A binder for this site on a bacterial transposon-transfer assisting protein has to deal with mixed chemistry: leucine, methionine and tyrosine side chains lie among acidic and amide groups on a largely helical surface. Covering the nonpolar parts releases water, while covering the polar ones costs hydrogen bonds unless the binder replaces them.

The target sequence is: MMNFTQDERNMMMLYSPGTRSGLCEALTLMKEQLSEDESELFALADSVLRKVSAMDDAAFEKLNLYPD

The starting design, a 93-residue minibinder, is: SVQEELGALRRTFKIIKSPVKFLYDQGLIPEGVGPIMQLLQAIVEKYKNRPVIAKLLIELLKELIEYAKTFGDAFKELIEFVEKLIKELEANS

In silico complex, binder last:
């Protein structure tokens, strides 16, 4: 079972187009745009990418990323 | 603790600011603004009756407006939505 922190869930909600591959693409592009002093966002995006890459698409689509 | 909740709120707003720049750089406005507005609405509902936290939330929302304005008129809808949230918080104080 994949566990996400609240920060990770917030990032996923904000960047996901609804698909696992789309989220991975968005976060990869976002990381390329981060400046050198944004290391916390970089690390958070890496953590999300690692966990999301370990899932299959069906498991990803079952996640409830929206508040309440 | 309240101090931990305040720290988490500040961190959440750093996360929220990242998609503002990303959406602008990628040209994904207005379709990408919805999730931002949904998360902000949920945060306001969570803290509107917690005066210490609501005060910080108002200040962070004002900072988000000023950041979004640095992209010109691109985020007009988001800015108007956040202004409405600030008024709701102020009315609850």
């Amino acid at each position: 079972m994949m566990n996400f922190t609240q920060d990770e869930r917030n990032m996923m909600m904000l960047y996901s187009p609804g698909t696992r591959s789309g989220l991975c693409e968005a976060l990869t592009l976002m990381k390329e745009q981060l400046s050198e002093d944004e290391s916390e966002l970089f690390a958070l995006a890496d953590s999300v990418l690692r966990k999301v890459s370990a899932m299959d698409d069906a498991a990803f689509e079952k996640l409830n990323l929206y508040p309440d | 603790s309240v101090q931990e909740e305040l720290g988490a709120l500040r961190r959440t707003f750093k996360i929220i600011k990242s998609p503002v720049k990303f959406l602008y750089d990628q040209g994904l406005i207005p379709e990408g603004v919805g999730p931002i507005m949904q998360l902000l609405q949920a945060i306001v509902e969570k803290y509107k009756n917690r005066p210490v936290i609501a005060k910080l939330l108002i200040e962070l929302l004002k900072e988000l407006i000023e950041y979004a304005k640095t992209f010109g008129d691109a985020f007009k809808e988001l800015i108007e939505f956040v202004e409405k949230l600030i008024k709701e918080l102020e009315a609850n104080s």

Nothing here is measured in a lab: every structure and outcome is a computed prediction. Each trial is compared with the reference, the best design so far.

At the start, the binder's first helix sets I15 against target D7, M11 and L44, and gathers S18, P19 and F22 around target Y15. Its second helix sets L39 against target N10, M13 and L14, and reaches a target loop at Y66 and P67.

What does S18Y/K21T/F22Q do to predicted affinity for the target? It lowers it sharply. Binder Y18 packs against target Y15, M30 and L34 but lacks serine's hydrogen bonds to Y15. Binder F22 covers target Y15, A26, L29 and M30, whereas glutamine only grazes Y15 and M30. Either loss could matter; binder position 21 has little contact to lose.

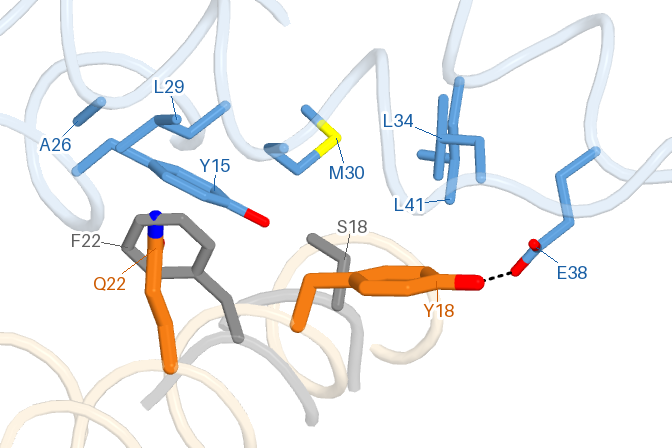
Binder S18Y/F22Q near target Y15, M30 and L34, with old side chains gray, new ones orange and target residues blue. Only one of the repeated predictions is pictured each time, with dashes for its possible hydrogen bonds; the description keeps to bonds found in a majority of the models.

Would the F22D/Q38E/A42Y variant bind less well than the reference? Yes, far less well, by prediction. Binder D22 hydrogen-bonds to target Y15 but gives up the ring's packing, and a charge probably suits that nonpolar patch poorly. Binder E38 scarcely reaches target Y66. New contacts from binder Y42 to target Y66 and the P67 backbone do not rescue the variant.

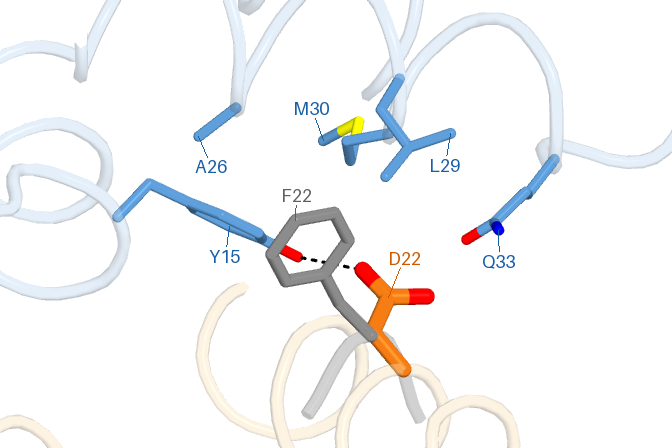
Binder F22D near target Y15, A26, L29 and M30.

Imagine a binder that differs from the reference only by Q38I/V52E/E77D. How would its affinity compare? It is predicted to be higher, and this becomes the reference. Where binder Q38 packs against target Y66, isoleucine also engages M13 and P67, and binder P35 settles against target M13 and L14. The other two mutations make no lasting target contact, so added nonpolar packing is the likeliest explanation, though it is not isolated.

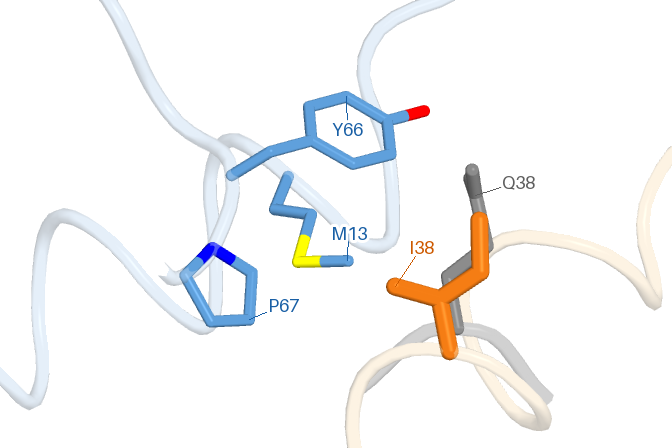
Binder Q38I near target M13, Y66 and P67.

What does S18K/I36Q do to predicted affinity? It lowers it. Binder K18 forms a salt bridge with target E38 and lies against M30, L34 and L41, but the hydrogen bonds to target Y15 disappear. Binder Q36 still meets target L14, now offering a polar amide to a hydrocarbon side chain. Both exchanges may carry a cost.

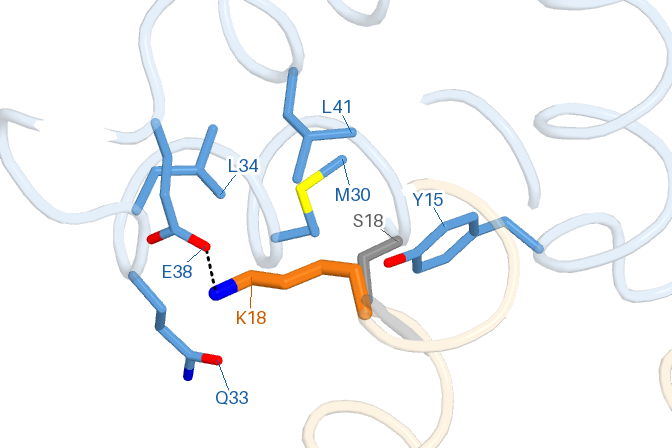
Binder S18K near target Y15, M30, L34, E38 and L41.

Would T12Y/I15N/I36M bind less well than the reference? Yes, modelled binding is much weaker. Binder I15 nestles among target D7, N10, M11 and L44, while the polar asparagine packs only against L41, probably leaving that space poorly filled. Binder Y12 rests on target N10, and M36 keeps the contact with target L14.

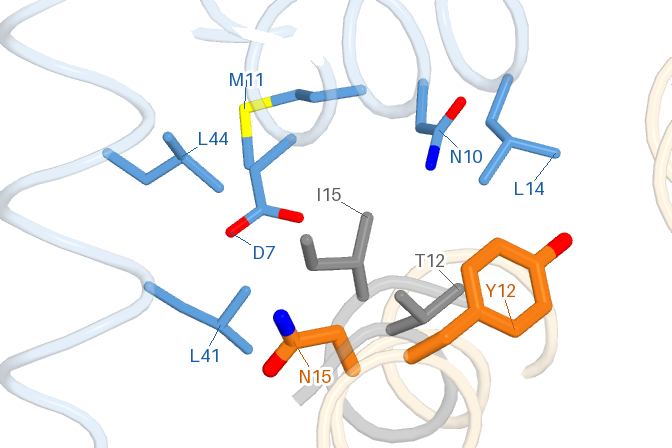
Binder I15N/T12Y near target D7, N10, M11, L41 and L44.

Suppose the only changes are K14G/F22L. How would affinity compare? It is computed to be far lower. Glycine removes binder K14's salt bridge to target E40 and may loosen the helix. Leucine at binder position 22 holds on to target Y15 but, unlike the larger ring, does not cover A26 and M30.

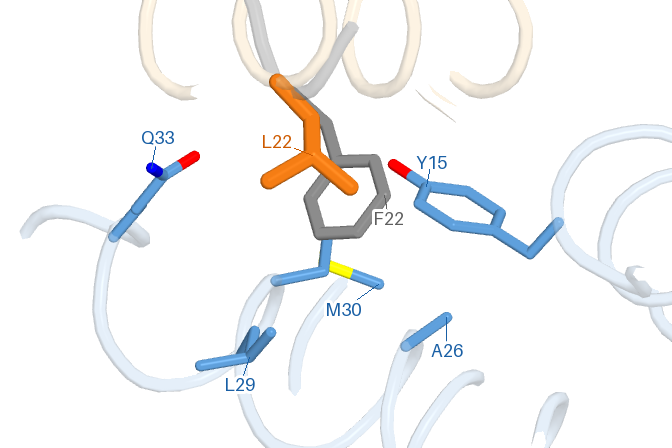
Binder F22L near target Y15, A26 and M30.

What does I15T/L39Y do to expected affinity? It lowers it greatly. The binder can no longer be placed reliably, so its new contacts are unknown. Threonine is smaller and more polar than binder I15, and tyrosine may be too bulky for the place binder L39 occupies against target N10, M13 and L14.

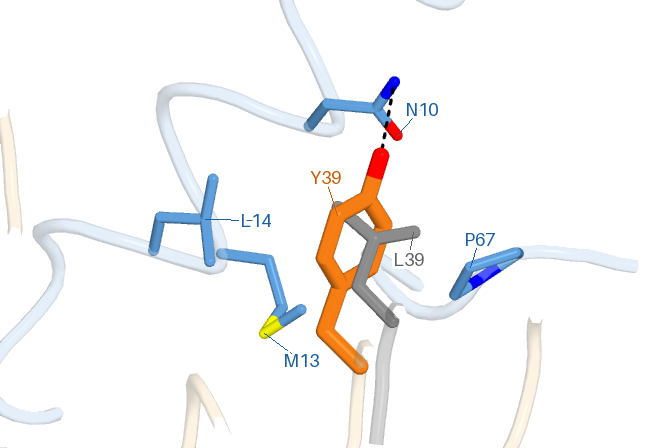
Binder L39Y with target N10, M13, L14 and P67.

Would E5Q/I29V/S93N bind less well than the reference? No, it is predicted to bind about as well, and the mutations are not kept. These binder positions, one in the first helix and two in loops, make no consistent contact with the target before or after.

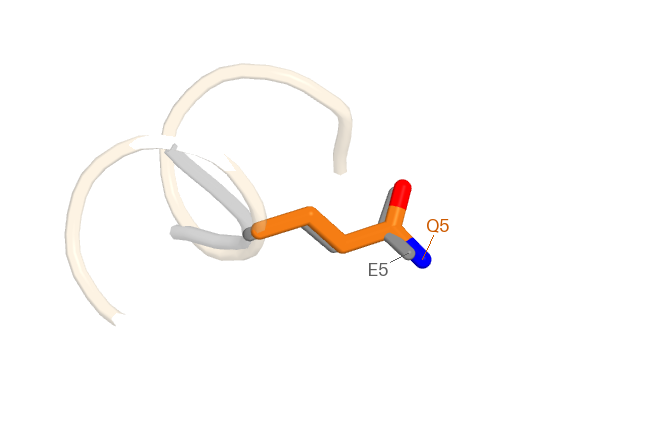
Binder E5Q, with no target residue near enough to draw.

Picture the reference with K14F/K21W/I38E. How would its affinity compare? The prediction is much lower. Binder F14 and W21 pack against target L41 and Q33 respectively, but the salt bridge to target E40 is gone. Binder E38 retains target Y66 while losing M13 and P67, which suggests that a carboxylate is a poor match there.

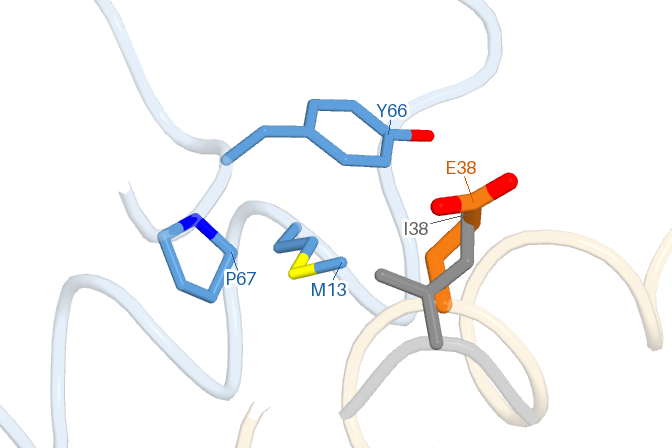
Binder I38E near target M13, Y66 and P67.

What does P35N/L39Q/A42Q do to modelled affinity? It lowers it steeply, and no trustworthy arrangement of the complex emerges. In the reference, these second-helix residues together cover target N10, M13, L14 and P67. Turning them all into amides plausibly strips the helix of its nonpolar binding face.

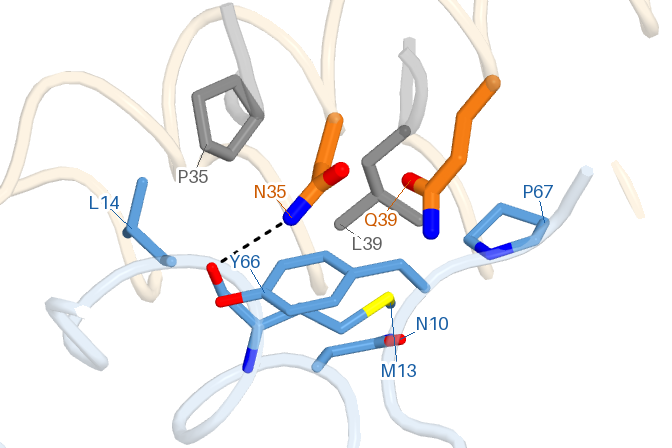
Binder P35N/L39Q with target N10, M13 and L14.

Would I16V/Q26L bind less well than the reference? No, computed binding is about the same, and the reference stays. Binder residue 16 only brushes target L14 as either isoleucine or valine. Binder Q26 has faint contacts with target L29 and Q33, which leucine loses. Both positions appear peripheral.

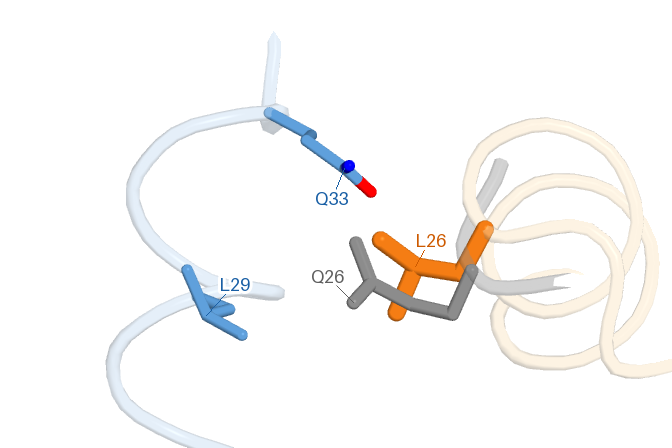
Binder Q26L near target L29 and Q33.

Imagine changing only P35L/I38F. How would affinity compare? It is expected to be far lower. Binder L35 meets target M13 and L14, as proline does, but F38 loses target M13 while keeping Y66 and P67. Binder I36 also parts from target L14. Both new residues are nonpolar, so the trouble may be their size or shape.

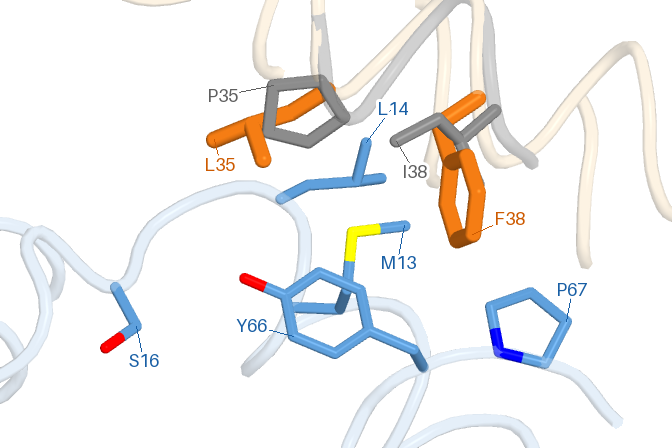
Binder P35L/I38F near target M13, L14, Y66 and P67.

What does K14D/F22L do to predicted affinity? It lowers it. Binder D14 cannot form a salt bridge with target E40, and binder L22 contacts target Y15 and L29 but misses A26 and M30. The drop is smaller than with K14G/F22L, perhaps because aspartate disturbs the helix less than glycine does.

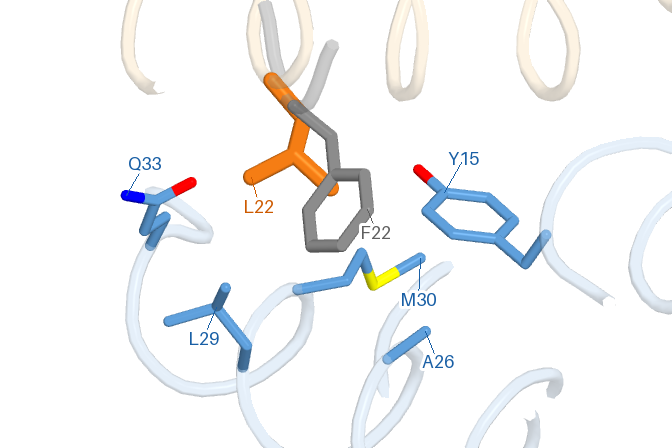
Binder F22L near target Y15, A26, L29 and M30.

Would S18Y/F22I/I38E bind less well than the reference? Yes, far less well in the prediction. Binder Y18 trades the hydrogen bonds to target Y15 for one to target E38. Binder I22 keeps target Y15 and M30 but loses A26, and glutamate at binder position 38 merely skims target M13 and Y66. Any of these could contribute.

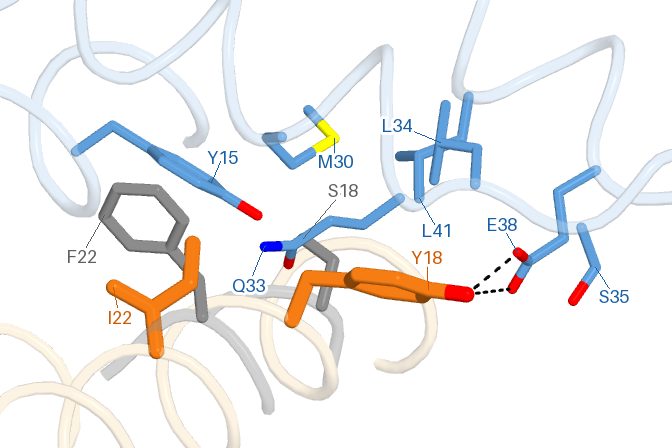
Binder S18Y/F22I near target Y15, M30, L34, E38 and L41.

Suppose a binder differs from the reference only by P19A/I36M. How would its affinity compare? It is modelled as higher, and this becomes the reference. Binder A19 keeps the packing against target L14 and Y15 and adds a backbone hydrogen bond to Y15; unlike proline, alanine has a backbone NH and favors a helix. Binder M36 stays on target L14. Elsewhere, binder T12 gains a hydrogen bond to target N10, while P35 and I38 lose target L14 and P67 respectively. The new bonds may explain the gain, but neither mutation is tested alone.

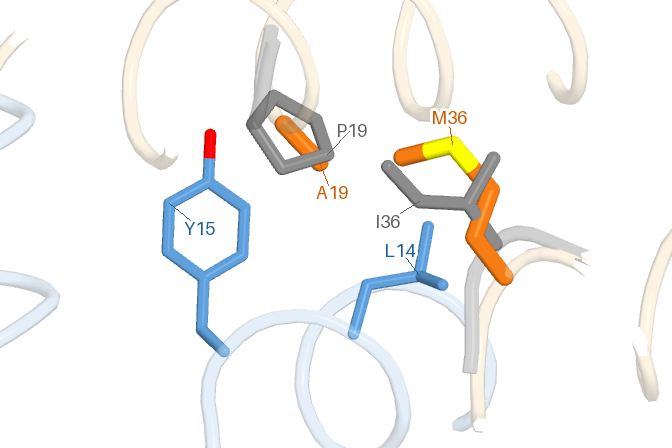
Binder P19A/I36M near target L14 and Y15.

What does I15R/F22V do to computed affinity? It lowers it drastically, leaving the binder's placement too uncertain to read contacts. Arginine probably fits poorly where binder I15 meets target M11 and L44, despite the acidic D7 nearby. Valine is likely too short to span target Y15, A26 and M30.

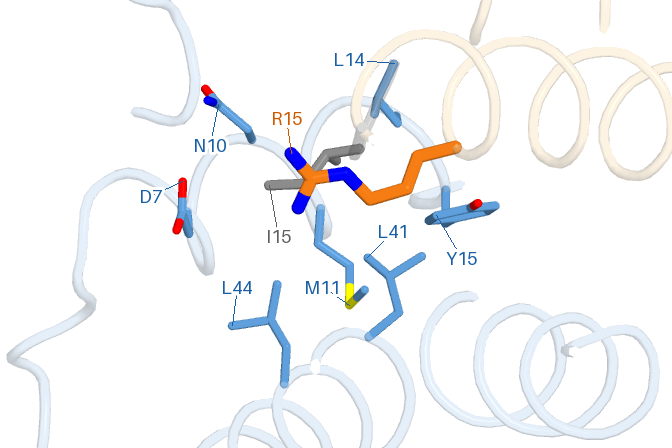
Binder I15R with target D7, N10, M11 and L44.

Would D25K/L39I bind less well than the reference? Yes, predicted binding is weaker. Binder K25 just grazes target Q33, where the reference's aspartate has no stable contact. Binder I39 meets target N10, M13 and L14, as leucine does. The contacts do not explain this drop.

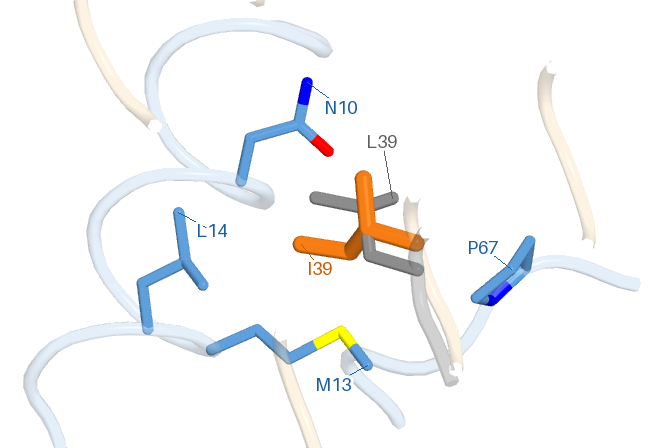
Binder L39I near target N10, M13 and L14.

The best design carries P19A/I36M/Q38I/V52E/E77D. It is predicted to bind far better than the start, with a confidently modelled interface.

Its sequence is: SVQEELGALRRTFKIIKSAVKFLYDQGLIPEGVGPMMILLQAIVEKYKNRPEIAKLLIELLKELIEYAKTFGDAFKDLIEFVEKLIKELEANS

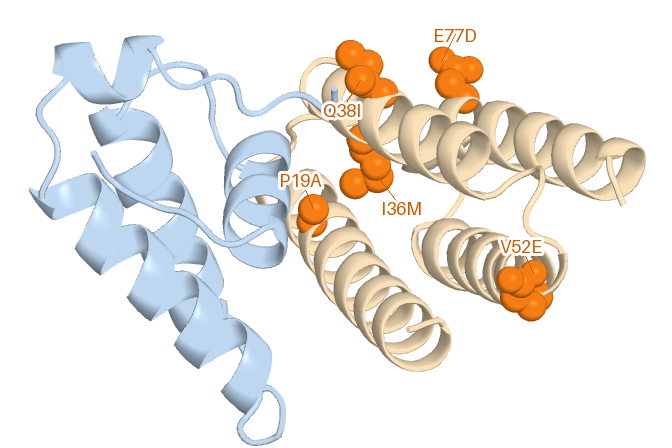
The final complex, with the target pale blue, the binder pale orange and side chains that differ from the start as orange spheres.

On the binder's first helix, the predictions favor isoleucine at 15 against target M11 and L44, and phenylalanine at 22 across target Y15, A26 and M30. Between them, they favor small residues that hydrogen-bond to target Y15: serine at 18 and, through its backbone, alanine at 19. Binder R11, T12 and K14 supply polar partners for target D7, N10 and E40 respectively.

On the second helix, they favor a nonpolar face of moderate bulk: binder P35, M36, I38 and L39 over target M13, L14 and Y66, with binder A42 against target P67. The changes to avoid are polar or charged residues at binder positions 15, 22, 38 and 39, smaller side chains at 22, large ones at 18, extra bulk at 35 and 38 together, and loss of the lysine at 14. Because the mutations come in groups, these preferences are inferences, but new contacts elsewhere repeatedly fail to make up for losing the close packing and the hydrogen bonds to target Y15.